The target is a type II toxin-antitoxin system death-on-curing family toxin from a Gemmatimonadota bacterium.

Target sequence: MLGVRDADALEAVLVRARQKWHYDADADLAGLAAAYGFGLATAHPFNDGNKRIALLTMAVFLGLNGKALDATEPELVQVITALAAGSLKEPQLAAWVRDHMVRLSL

Starting minibinder: SPDARPFLRAVRVALGDDPNAERKARRPKNIYVEAVEEAMATGSMDKKMDILGSVILQFAAILQE

Predicted complex (target, then binder):
Amino acid sequence: MLGVRDADALEAVLVRARQKWHYDADADLAGLAAAYGFGLATAHPFNDGNKRIALLTMAVFLGLNGKALDATEPELVQVITALAAGSLKEPQLAAWVRDHMVRLSL
Amino acid sequence: SPDARPFLRAVRVALGDDPNAERKARRPKNIYVEAVEEAMATGSMDKKMDILGSVILQFAAILQE
């Protein structure tokens, strides 16, 4: 697959988010977005652009569900950089998404 | 829904469409954008997650080069 460094790591991220949806009673949209974002940023399944793809994935997932992130580009860069560096963990990412998630409608 | 248009435009740009290209009556369809739009309207969460997986792979392919 083009651009994929570790197909097994990518599959694990996708499967984990799906299982969280089906089996975690506390799962909400922010938690699921965080599972995708954290998983992609830390597992590095792609040759290049892992941080950017993690952000895009979170945005697309929320948009599919009628939500958007209300954050500036510098704020998004800060969050994903902290994820990649290991200083922000998945529960903290979920909390951040919950605080910045808005309806997609205008 | 008209509320989804800015989001779908952002998806198009992320998938390599030129936001400054001159508009044409016969613009080629982007199959990933169409899949996202359909899943937003009628898709279960499982369908949405399937489409997301496809879009992620397309992002990876685009950013490789």

All structures and binding effects here were computed rather than measured, and would need confirming by experiment.

The first step made the binder substitutions V11F and I56M, and predicted binding strength seemed level with the starting design. F11, in helix 1, rested on the target's V60, which valine had only grazed. M56, in helix 3, kept the target's F46 and T57 and also reached L14 and L40. Packing lost elsewhere may have offset these gains. The starting design remained the parent, the best design so far and the base for further substitutions.

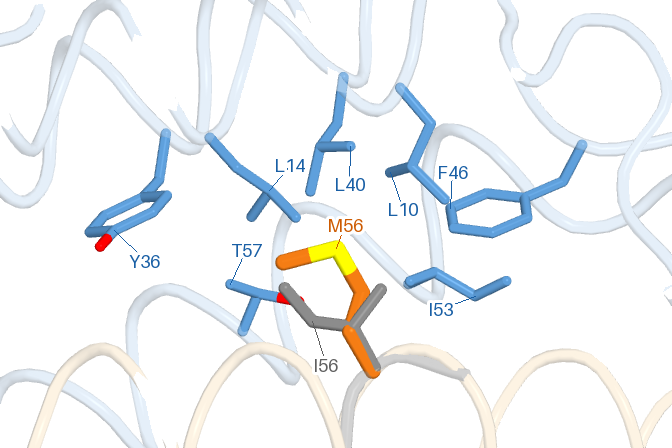
I56M near target L14, L40, F46 and T57, with the old side chain gray, the new one orange and target residues blue. Only one of the repeated predictions is pictured each time, with dashes for its possible hydrogen bonds; the text goes by what most predictions agree on, which may be fewer bonds.

With the parent as the baseline, D46E and A61I left predicted affinity about the same. In helix 3, E46 preserved the salt bridge to the target's R18 but lost aspartate's hydrogen bonds to R18 and H22. I61 only brushed the target's L2, where alanine had packed. Neither substitution was kept.

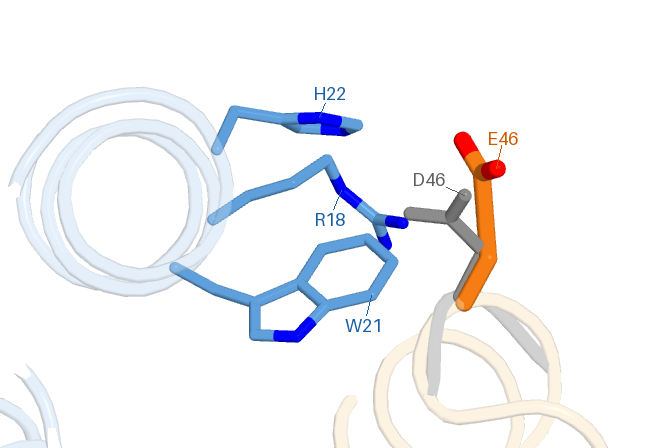
D46E beside target R18, W21 and H22.

Next came A60N with L63E, by the model's reckoning a weaker binder than the parent. N60 added a hydrogen bond to the target's L2 backbone, while E63 formed a salt bridge with the target's R52 but gave up leucine's contact with I53. The new bonds probably did not repay the cost of putting polar groups against a partly greasy surface.

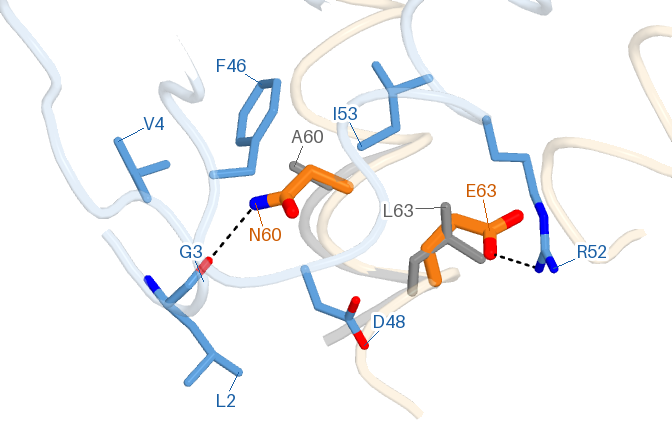
A60N and L63E near target L2, F46, R52 and I53.

The variant with D50E and L52K looked like a far worse binder than the parent in the prediction. D50 had paired with the target's R18, and L52 had nestled among the target's Y36, T57, V60 and F61. Burying a charged lysine there was a likely problem, but the variant could not be placed reliably, so its contacts were unknown.

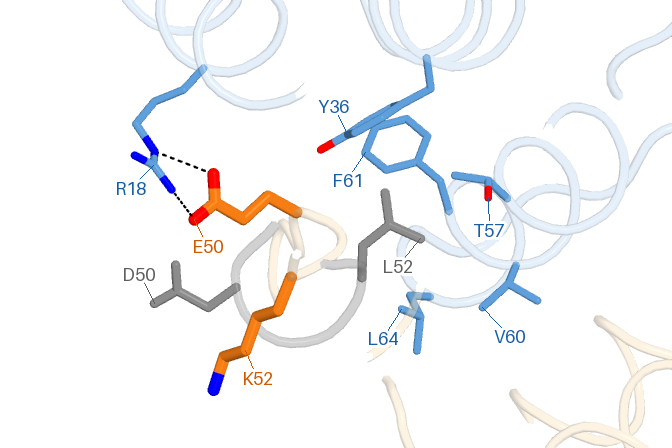
L52K and D50E with target R18, Y36, T57, V60 and F61.

With M45P and M49F, the binder was predicted to grip the target far less tightly. M45 had lain against the target's W21, F61 and N65, whereas proline only skimmed W21 and H22. F49 retained the target's R18 and W21 but lost L32, Y36 and F61. Flexible methionines may fit this aromatic patch better than rigid rings do.

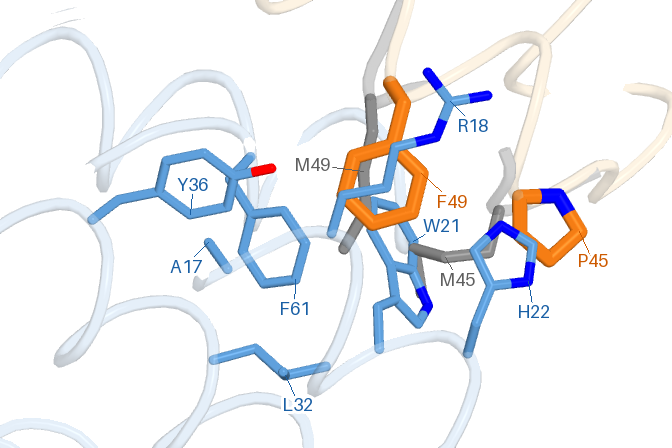
M49F and M45P near target R18, W21, L32, Y36 and F61.

For A61S with L63I, computed binding strength seemed on a par with the parent, which stayed in place. S61 mostly let go of the target's L2. I63 kept the target's R52 and I53 and added D48 and G49, suggesting that this site accepts another hydrophobic side chain of similar size.

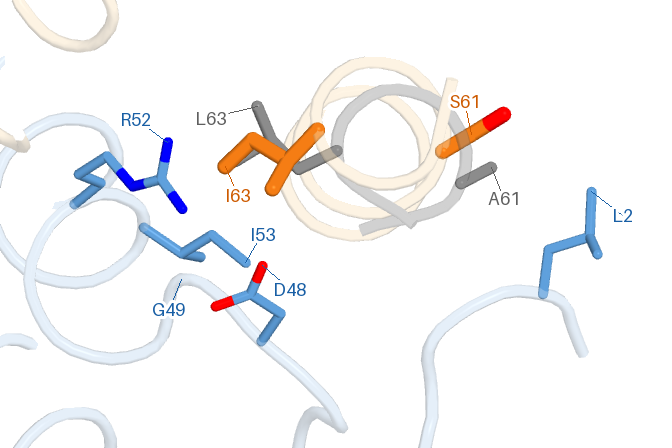
L63I and A61S near target L2, D48, G49, R52 and I53.

Relative to the parent, L52Y with A60N lowered predicted affinity. Tyrosine kept leucine's partners, reached the target's L14 and L64, and hydrogen-bonded to its T57 backbone. However, N60 traded the target's G3 and F46 for L10, and the binder's I56, L57 and L63 each lost packing. Both variants carrying A60N fared worse, which cast suspicion on asparagine, though it was never tried alone.

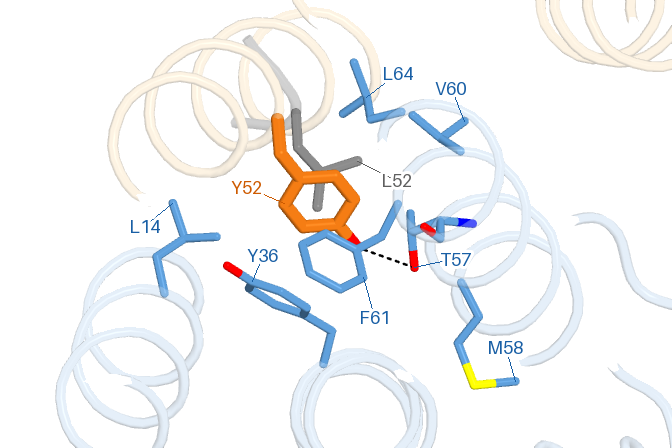
L52Y among target L14, Y36, T57, V60, F61 and L64.

The following step combined V36E and K48L, which the model judged a weaker binder than the parent. In helix 2, E36 lost valine's contact with the target's L64. L48 lay against the target's F61 and L64 but could not reproduce lysine's hydrogen bond to N65. The binder also shifted and its F7 lost its packing, so the cost may have spread beyond the substituted sites.

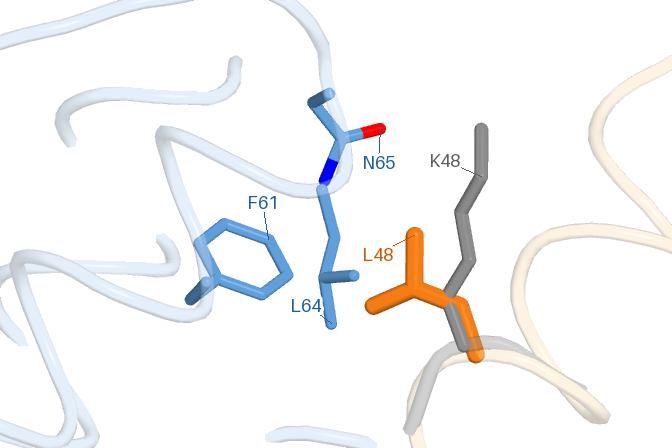
K48L beside target F61, L64 and N65.

The P6E and A41K variant looked like a better binder than the parent in the prediction. P6 had grazed the target's L106, while A41 and both new residues made no lasting target contact. Nearby, the backbones of the binder's P2 and A4 gained hydrogen bonds to the target's S105. The benefit may have been indirect, since the substituted residues' own contacts did not explain it. This variant became the parent.

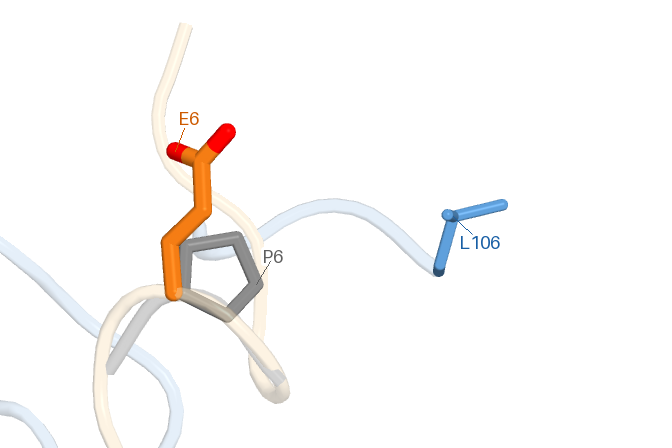
P6E near target L106.

Adding P2I and F7D gave a form expected to hold the target far less tightly. P2 had touched the target's A68 and L104 and bonded to S105, while F7 had covered the target's V60, G63 and L104. Neither replacement stayed in contact. A short, charged aspartate was probably a poor substitute for a ring on this nonpolar surface.

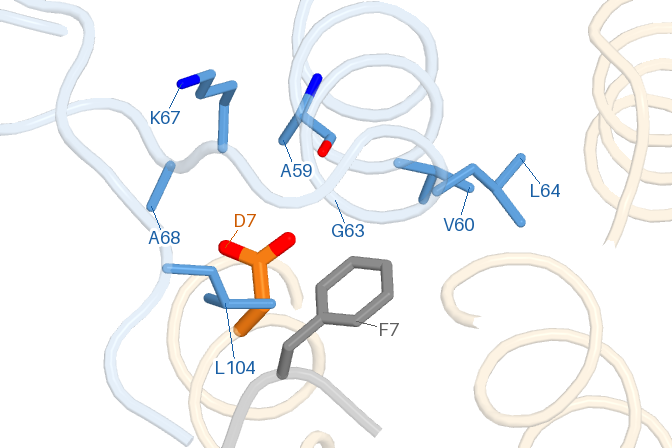
F7D near target V60, G63 and L104.

With D46K and K48R, modelled binding strength seemed level with the parent. R48 kept lysine's interactions with the target's L64 and N65. K46 replaced the salt bridge to the target's R18 with a close approach of like charges, surprisingly with no clear net penalty. That bridge may have been dispensable, but neither substitution was carried forward.

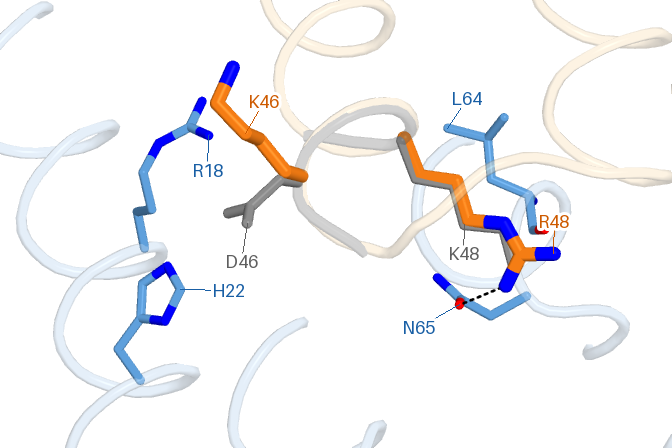
K48R and D46K with target R18, H22, L64 and N65.

Against the parent, M40K with A61Y sharply lowered predicted affinity. K40, in helix 2, still leaned on the target's L64, while Y61 made only glancing contact with the target's L2. The binder's P2 lost its hold on the target's L104 and S105. Since looser contact at position 61 had been tolerated earlier, the new charge or tyrosine's bulk may have unsettled the fit, but the local contacts did not explain so large a drop.

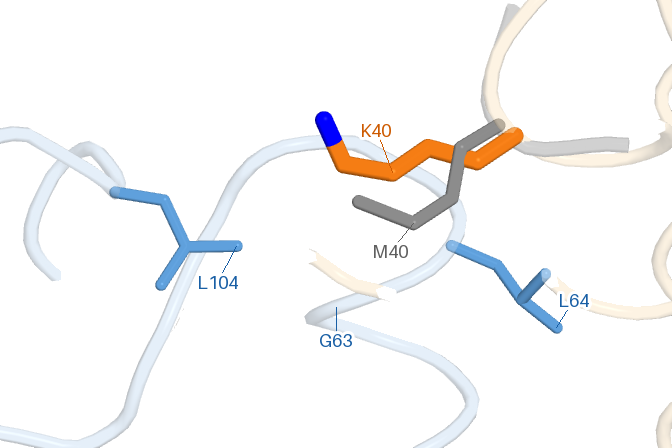
M40K beside target G63, L64 and L104.

By the model's reckoning, P2E with F7R made a far weaker binder than the parent. Both positions again came away from the target, and the binder's D3 and A4 lost the target's S105. Position 7 had now fared badly with either charge, suggesting a need for hydrophobic packing, although P2 was replaced both times too.

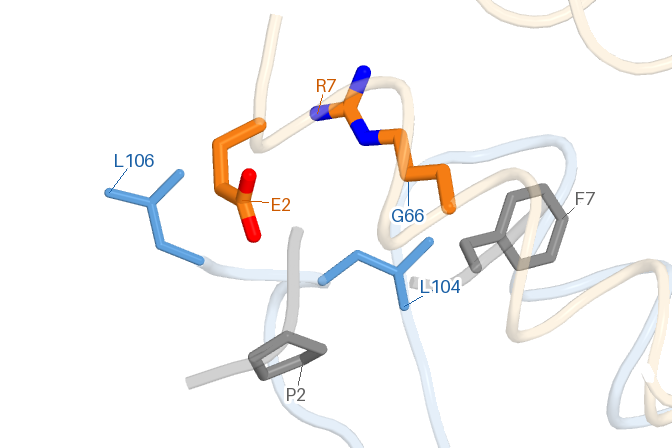
F7R and P2E near target G66, L104 and L106, with the old binder laid onto the new pose.

The F7W and F59G variant also looked far worse than the parent in predicted binding. W7 kept phenylalanine's contacts and added a hydrogen bond to the target's A59 backbone. In helix 3, G59 scarcely reached the target's L56, where phenylalanine had covered L56 and V60. Removing that ring seemed the likelier cause, especially as glycine also tends to destabilize helices.

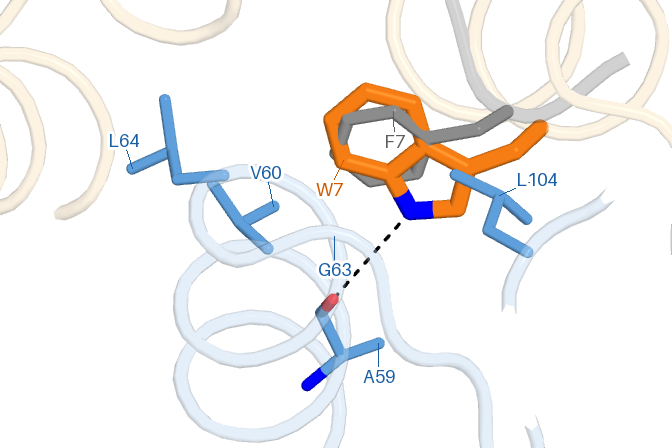
F7W near target A59, V60, G63 and L104.

With P28L and G53E, the binder was predicted to grip the target far more tightly. G53 had hardly reached the target's L14, whereas glutamate packed against it and formed a salt bridge with R18, suiting a spot where a nonpolar residue adjoins a positive one. L28, in helix 2, just brushed the target's L56, where proline had made no stable contact. The binder also shifted, with its D3 taking over backbone bonding to the target's S105 and its E6 meeting the target's A68. The bridge and the repositioning may both have helped, and both substitutions passed into the new parent.

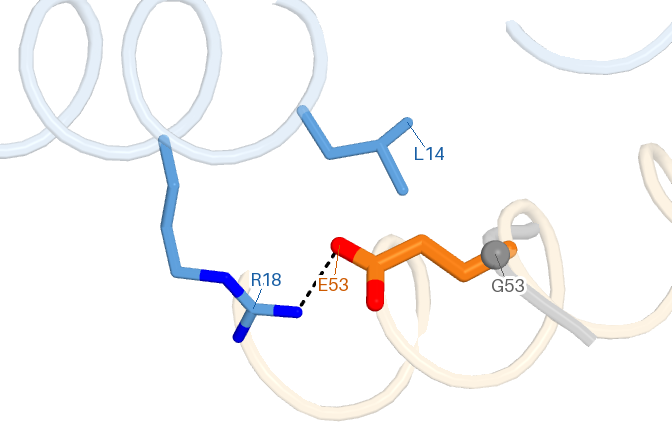
G53E beside target L14 and R18.

With that parent as the reference, computed binding strength for A39E with F59W seemed lower. E39 still touched the target's L64, and W59 still covered its L56 and V60. Surrounding contacts rearranged, with the binder's F7, Y32 and I51 losing the target's V60, G63 and L64, respectively. A charge beside leucine or an oversized ring may have disturbed the fit, and the pair was dropped.

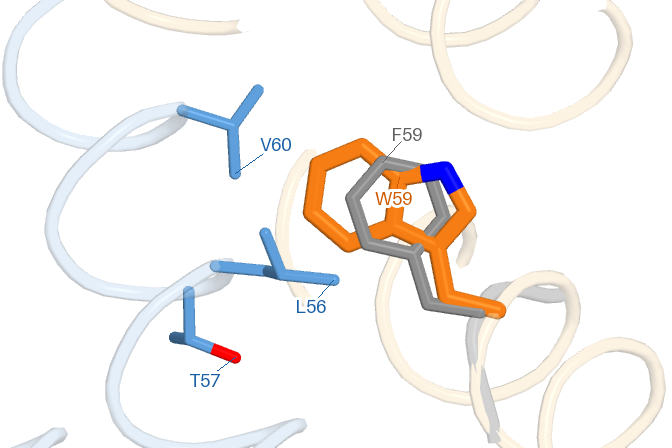
F59W near target L56, T57 and V60.

The best design overall carried P6E, P28L, A41K and G53E, and was predicted to bind far better than the start, with a confidently modelled interface.

Final sequence: SPDAREFLRAVRVALGDDPNAERKARRLKNIYVEAVEEAMKTGSMDKKMDILESVILQFAAILQE

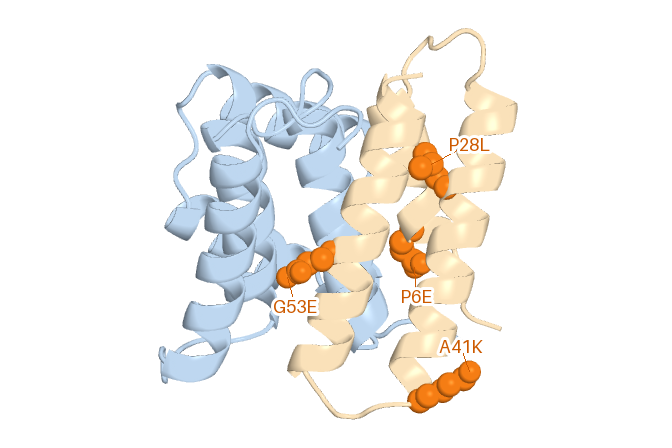
The final complex, with the target pale blue, the binder pale orange and side chains that differ from the start as orange spheres.

For this target, the predictions favor a hydrophobic face along binder helix 3. That means flexible methionines at 45 and 49 against the target's W21 and F61, leucine at 52 by its Y36 and V60, and phenylalanine at 59 over its L56 and V60. Alanine appears to suit binder position 60, while 56 and 63 tolerate similar nonpolar side chains. Among polar contacts, the predictions favor glutamate at 53 facing the target's R18, and lysine or arginine at 48 bonding to its N65. Binder position 46 appears forgiving, even of reversed charge.

Elsewhere, they favor an aromatic residue at binder position 7, backbone hydrogen bonding to the target's S105, and nonpolar residues at 36, 39 and 40. In the final model, binder helix 1 also brought R9 and R12 into salt bridges with the target's D70 and E73, though no step tested those. The changes to avoid appear to be charges on the hydrophobic face, rigid replacements for the helix 3 methionines and removal of the ring at 59. Because substitutions always came in pairs, each of these preferences remains an inference.